# Fitting a helical minibinder to a bacterial protein domain

How do you grip a surface where greasy and charged side chains sit next to one another? Our site mixes aromatic rings, acids and exposed backbone across strands and loops, and covering a polar group costs water contacts that a binder must repay.

The target is a carboxypeptidase regulatory-like domain-containing protein from a Flavobacteriales bacterium: MKNLYFILLLLLFFSCSKGPGEGGTSMINGRVIHYTTEYNTQTSTNDTLYFPKAGKDVYIIYGNDIHDIYDDNVETDWNGNFQFDFLRKGEYVIYTYIDSNLTGSVDYDFPVFRNITINDNNSINTVNEFILEN

We start with this 82-residue minibinder: NEEEEFTEEEIEKILRYAEYYLNQAERLKAGEPGFETAEELKQAVTYLRYYLERFRRQGNEEYAAALEEKISAIEEALKELQ

Folding the sequences together gives this model.
């Protein structure tokens, strides 16, 4: 009788795991690259120019559901890099928008997602670069 | 309540992104390096199909056919990945 209660109580302690979020020792980083395409009259072809995008908002969802509201956001630095610090183990979604606001009047931005799992404490986890038309 | 119409430039940008995702799907199928995972391609298709429905509601049938062709090709490539 008493040993069963002790075993049951131990099982309750194992259910106190935390999910994704702040309060950990790991990080997620990445980079945002923009590109433009311009006609080259000397070659009669289009040239594509790639550059890191500074000041770009990047969003994080603590979890694996792209429909969730973001939990935090950062801006890219002048080399297009971003970082989310102090993360626990778990699943995350990182996203940013392709800027479709060519005239200042856009109904809907197009999100681009990166799914990543932090499996270890004290880890650096890099998402694939965002390659976005400017 | 009226949904704002896409400009032709915006439509062309959406079609270029569908082409980008198709290229990424083909790279993944070929085992070549790329930026998008199978899950990320599925997420992109969800949003591309939202744009497809908007093209149809706005009467942009030729653009809708072009977009659907690219979406269907992405989905076919994803099926071949299991």
């Amino acid at each position: 009788m008493k040993n069963l209660y002790f075993i049951l109580l131990l099982l309750l302690f194992f259910s106190c795991s935390k999910g994704p979020g702040e309060g950990g020792t790991s990080m997620i980083n990445g980079r945002v690259i923009h590109y433009t395409t311009e006609y080259n009259t000397q070659t009669s072809t289009n040239d594509t120019l790639y550059f890191p995008k500074a000041g770009k908002d990047v969003y994080i969802i603590y979890g694996n559901d792209i429909h969730d509201i973001y939990d935090d956001n950062v801006e890219t630095d002048w080399n297009g890099n971003f970082q989310f610090d102090f993360l626990r183990k778990g699943e995350y979604v990182i996203y940013t928008y392709i800027d479709s606001n060519l005239t200042g009047s856009v109904d809907y931005d197009f999100p681009v997602f990166r799914n990543i799992t932090i499996n270890d404490n004290n880890s650096i986890n890099t998402v694939n670069e965002f390659i976005l038309e400017n | 309540n009226e949904e704002e119409e896409f400009t032709e430039e915006e439509i062309e940008k959406i079609l270029r992104y569908a082409e980008y995702y198709l290229n990424q799907a083909e790279r993944l199928k070929a085992g070549e390096p790329g930026f998008e995972t199978a899950e990320e391609l599925k997420q992109a298709v969800t949003y591309l199909r939202y744009y497809l429905e908007r093209f149809r509601r706005q009467g942009n049938e030729e653009y809708a056919a072009a977009l659907e062709e690219k979406i269907s090709a992405i989905e076919e490539a994803l099926k071949e990945l299991q």

Every structure and outcome here is computed, with no binding measurements behind it. Each candidate mutates the best binder so far, the current lead, and is compared with it.

## K13A, Q43D and R54K

In the binder's first helix, K13 hydrogen-bonds to the target's D99 backbone and touches E133. In the second, Q43 meets target I66, F113 and N115, while R54 grazes D107 and Y108. Predicted binding places this candidate below the current lead. D43 keeps its partners and K54 still brushes Y108, but A13 loses both of its own, which may be the cost.

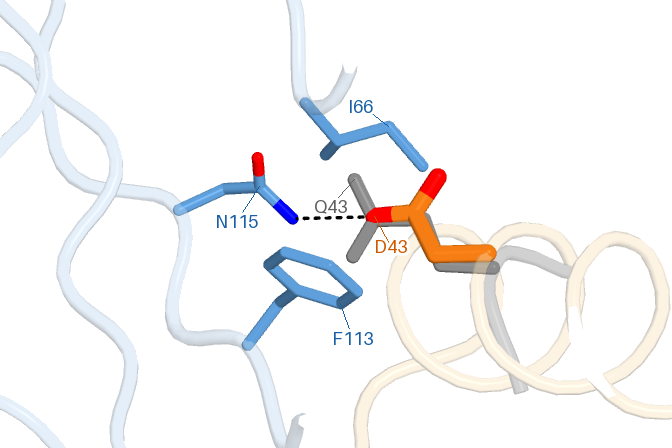
Q43D beside target I66, F113 and N115, with the old side chain gray, the new one orange and target residues blue. In every panel, a dashed line is a polar contact in that particular model; a bond that most other predictions lack is treated as absent in the text.

## E4P

E4, near the binder's N-terminus, makes a backbone hydrogen bond to target D107. According to the model, proline leaves binding about the same. P4 bonds to and rests against target Y108 instead, apparently an even trade.

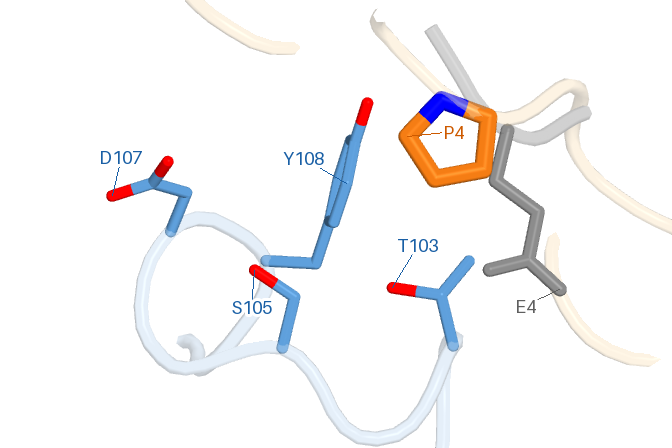
E4P with target T103, S105, D107 and Y108.

## E10M, F35Y and E36N

E10 in the first helix grazes target S105. In the loop between the helices, F35 meets target N128, E129 and I131, and E36 pairs with R114. Together, the mutations produce a large predicted loss. The model cannot place this binder reliably, so contacts offer no explanation.

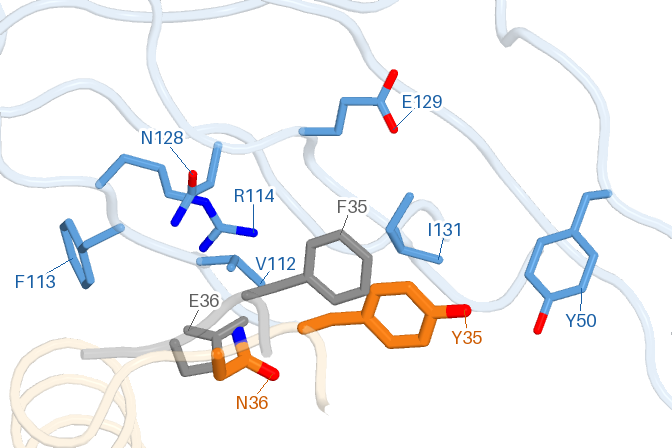
F35Y and E36N with target Y50, V112, F113, R114, N128, E129 and I131.

## K13E

Now we reverse the charge of K13, the neighbor of target D99 and E133. We can expect a weaker binder. E13 turns to target S100 and Y108, and repulsion from the nearby acids is a likely cause.

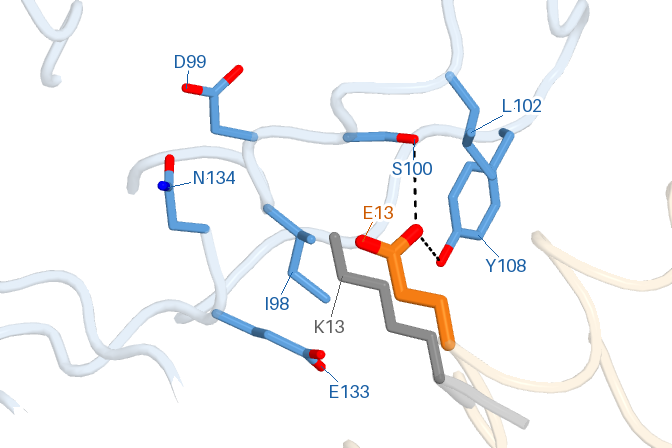
K13E with target I98, D99, S100, L102, Y108, E133 and N134.

## E10Q, E26R, Y47V and Y51M

E10 hardly reaches the target, and E26, further along the first helix, has no stable partner. On the second, Y47 covers target F110, P111 and F113, while Y51 touches Y108 and F110 and bonds to the Y108 backbone.

The prediction puts this candidate far above the current lead, and we keep all four mutations. V47 retains the same partners, M51 skims target D109 and F110, and Q10 and R26 make no lasting contact. The binder shifts, pairing K13 with target D99. Trimming two rings may let it settle better, though no mutation earns individual credit.

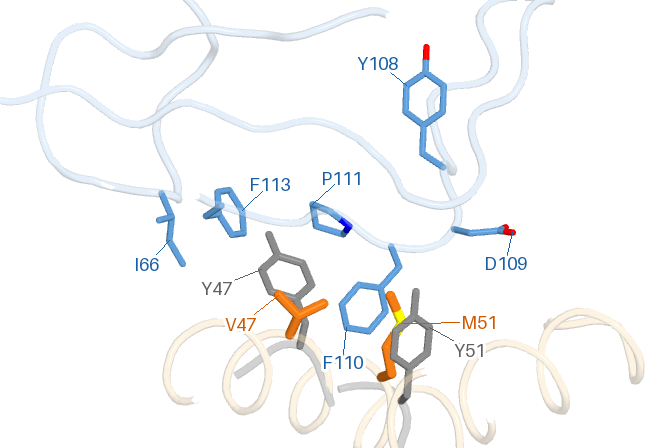
Y47V and Y51M with target I66, Y108, D109, F110, P111 and F113.

## E36T, E39Q and E40Q

Binder E36 and E40 both form salt bridges with target R114, while E39, beside E40 in the second helix, hydrogen-bonds to N115. Modelled binding falls sharply, and no dependable pose remains. Neutralizing the whole cluster plausibly removes the attraction to R114.

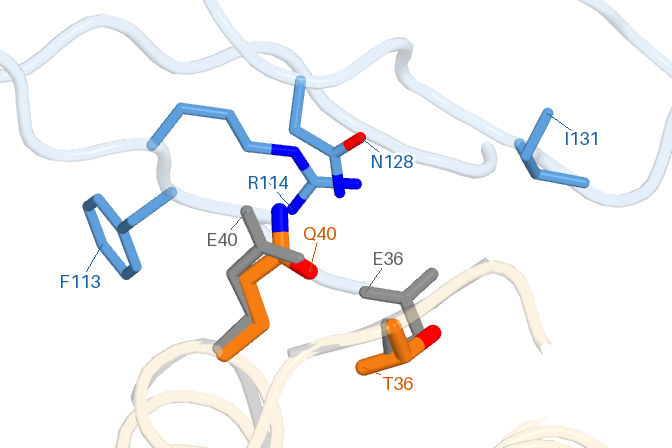
E40Q and E36T, overlaid on the earlier pose, with target F113, R114, N128 and I131.

## Q10K, Y17K, E39Q and E40K

Q10 has no regular partner, but Y17, on the same helix, lies against target I98, F110 and E133. E39 and E40 face target N115 and R114. These mutations bring a large predicted loss, with the placement uncertain. Losing the ring could hurt, as could putting lysine beside arginine.

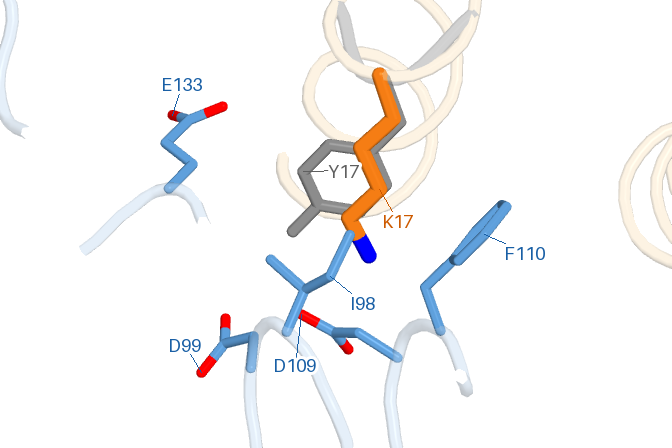
Y17K, overlaid on the earlier pose, with target I98, D99, D109, F110 and E133.

## Y21V, F35W and M51K

Y21 in the first helix touches target F110, which M51 only skims. F35 meets target Y50, I131 and N128. We expect an about equally good binder. V21 loses contact, W35 keeps I131 and N128, and K51 reaches F110 and the D109 backbone, so gains and losses may cancel.

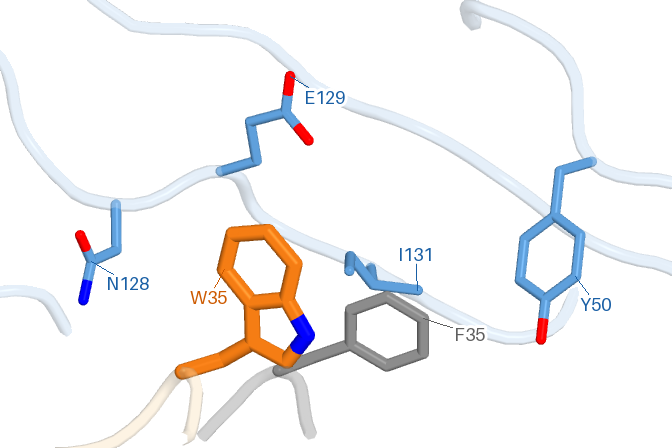
F35W with target Y50, N128, E129 and I131.

## F6L

F6, just before the first helix, has no consistent target contact. Leucine places the candidate above the current lead in predicted binding, and it stays. The pose shifts, bringing binder L6 and I14 onto target Y108. This nonpolar packing seems to outweigh the loss of E40's salt bridge.

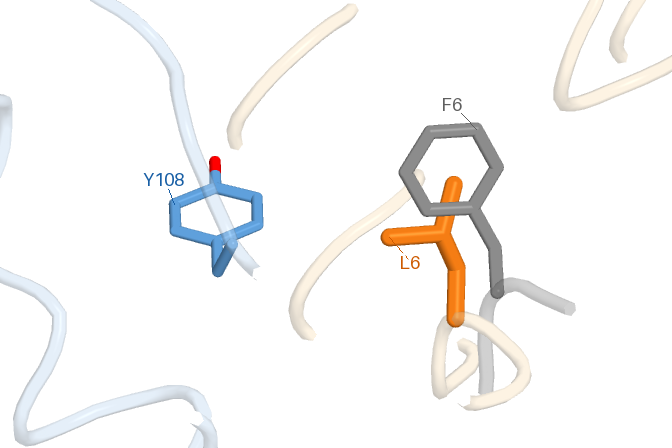
F6L beside target Y108.

## M51Y

M51 now rests on target F110, and we restore the original tyrosine. In the model, this decreases binding. Y51 adds hydrogen bonds to the target's Y108 and D109 backbone, yet binder K13 and Y17 lose contacts with target E133. Perhaps the rigid ring displaces the first helix.

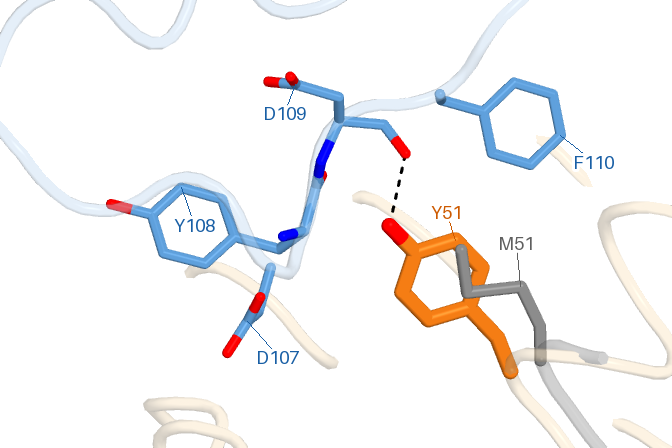
M51Y with target D107, Y108, D109 and F110.

## R16L

R16, in the first helix, forms a salt bridge with target E133. Introducing leucine produces a large predicted loss. L16 still touches E133 but cannot answer its charge, the likely problem. Binder T46 and V47 also lose contacts with target I66 and F113.

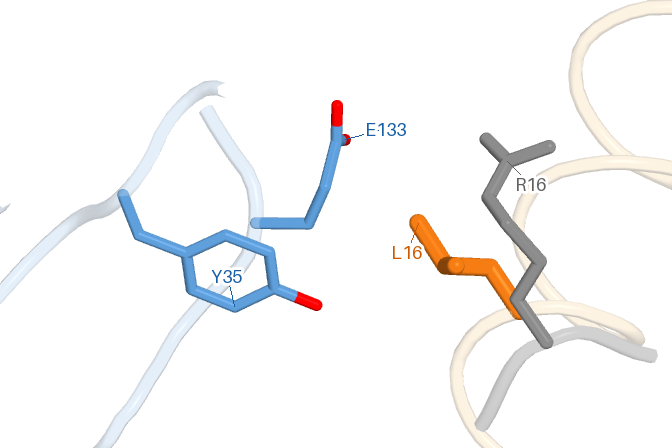
R16L with target Y35 and E133.

## E36F, Q43M and A44N

E36 pairs with target R114, Q43 touches I66 and F113 and bonds to N115, and neighboring A44 has no steady partner. Swapping in all three should, by prediction, give a stronger binder, and we carry them forward.

F36 lies on target V112 and R114, M43 extends its reach to V93, and N44 hydrogen-bonds to the F113 backbone. Broader nonpolar cover and a bond to the strand probably help, and E36's charge appears replaceable in this company.

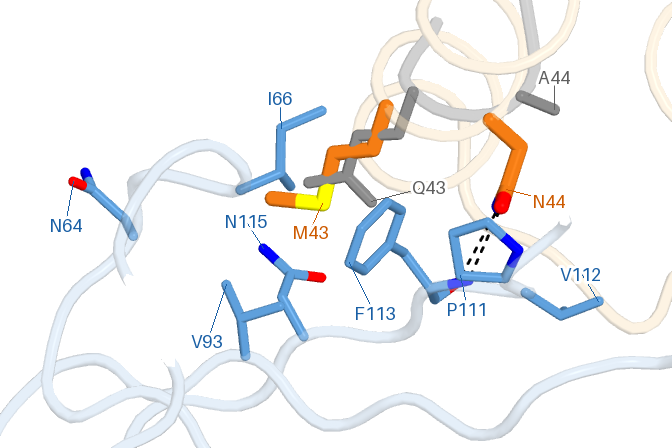
Q43M and A44N with target N64, I66, V93, P111, V112, F113 and N115.

## V47W

V47 sits over target F110, P111 and F113. Tryptophan comes out about level with the current lead in predicted binding. It touches the same residues, suggesting that extra bulk buys nothing here.

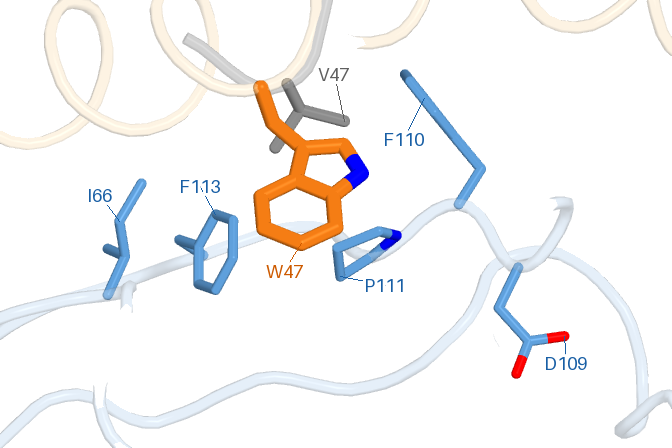
V47W with target I66, D109, F110, P111 and F113.

## F35R

F35 leans on target I131 and makes backbone hydrogen bonds with R114 and N128. According to the model, arginine leaves binding essentially unaffected. All these contacts survive, presumably because backbone bonds need no particular side chain and arginine's long stem can cover I131.

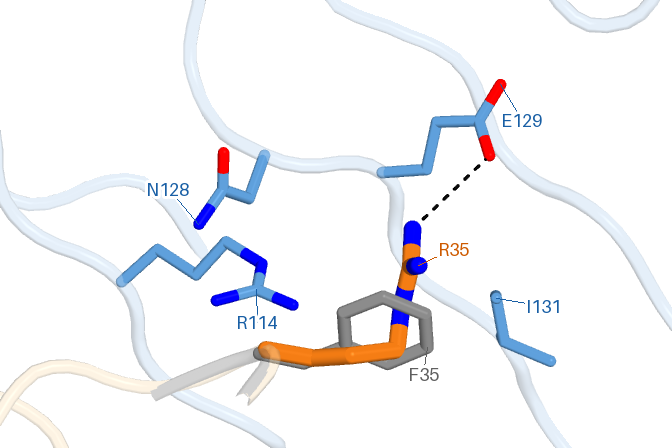
F35R with target R114, N128, E129 and I131.

## Q10R, I14L and Y50W

On the first helix, Q10 touches target Y108, and I14 touches Y108 and F110. On the second, binder Y50 hydrogen-bonds to target H67. The mutations produce no net predicted change. R10 pairs with target D107, L14 keeps only F110, and W50 moves to I66, so new contacts may simply offset old ones.

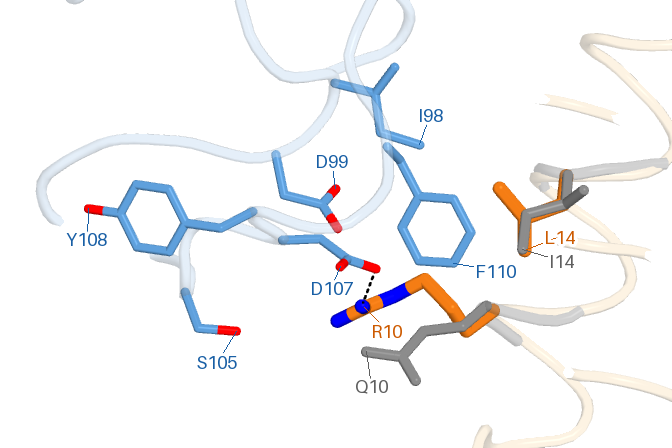
Q10R and I14L with target I98, D99, S105, D107, Y108 and F110.

## E3G, M43Q and R54Y

Near the N-terminus, E3 sits close to the like-charged target D107. M43 spans target I66, V93, F113 and N115, while R54 touches Y108 and bonds to the D107 backbone. We can expect a weaker binder. Q43 keeps only I66 and F113, and G3 and Y54 lose touch with the target. The lost contacts probably outweigh any relief from repulsion.

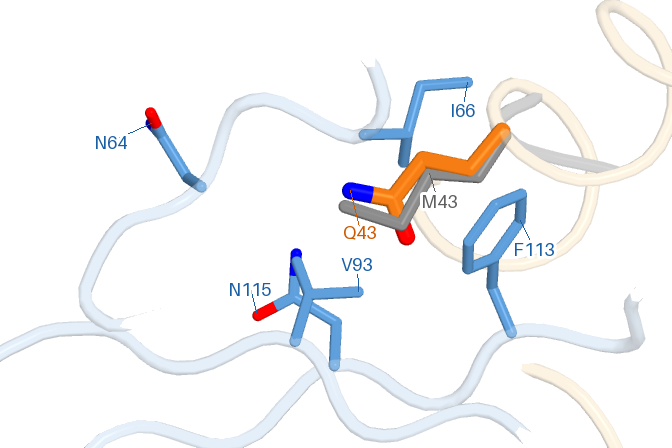
M43Q with target N64, I66, V93, F113 and N115.

## What this target wants

The best design carries F6L, E10Q, E26R, E36F, Q43M, A44N, Y47V and Y51M. Its interface is modelled with confidence, and its predicted binding is far better than where we began.

Its sequence is: NEEEELTEEQIEKILRYAEYYLNQARRLKAGEPGFFTAEELKMNVTVLRYMLERFRRQGNEEYAAALEEKISAIEEALKELQ

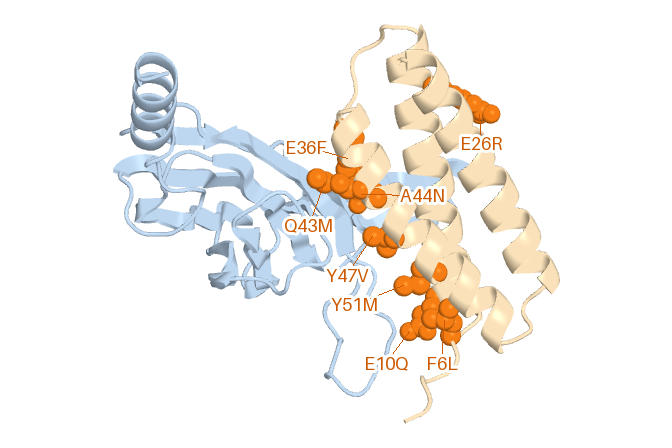
The final complex, with the target pale blue, the binder pale orange and side chains changed from the start as orange spheres.

The predictions favor nonpolar cover from target Y108 through F113 and on to I66 and V93. The binder supplies it with L6, I14, Y17, F36, M43, V47, L48 and M51, while N44 bonds to the strand's backbone. Single mutations support leucine over phenylalanine at 6 and methionine over tyrosine at 51. The case for F36, M43 and N44 rests on grouped changes.

Around that patch, the predictions favor matched charges: binder R16 against target E133, K13 near the same acid and, less certainly, E39 and E40 facing N115 and R114. Binder positions 35 and 47 tolerate quite different side chains. The models disfavor an acid at 13, leucine at 16, and stripping the acidic cluster at 36, 39 and 40 all at once.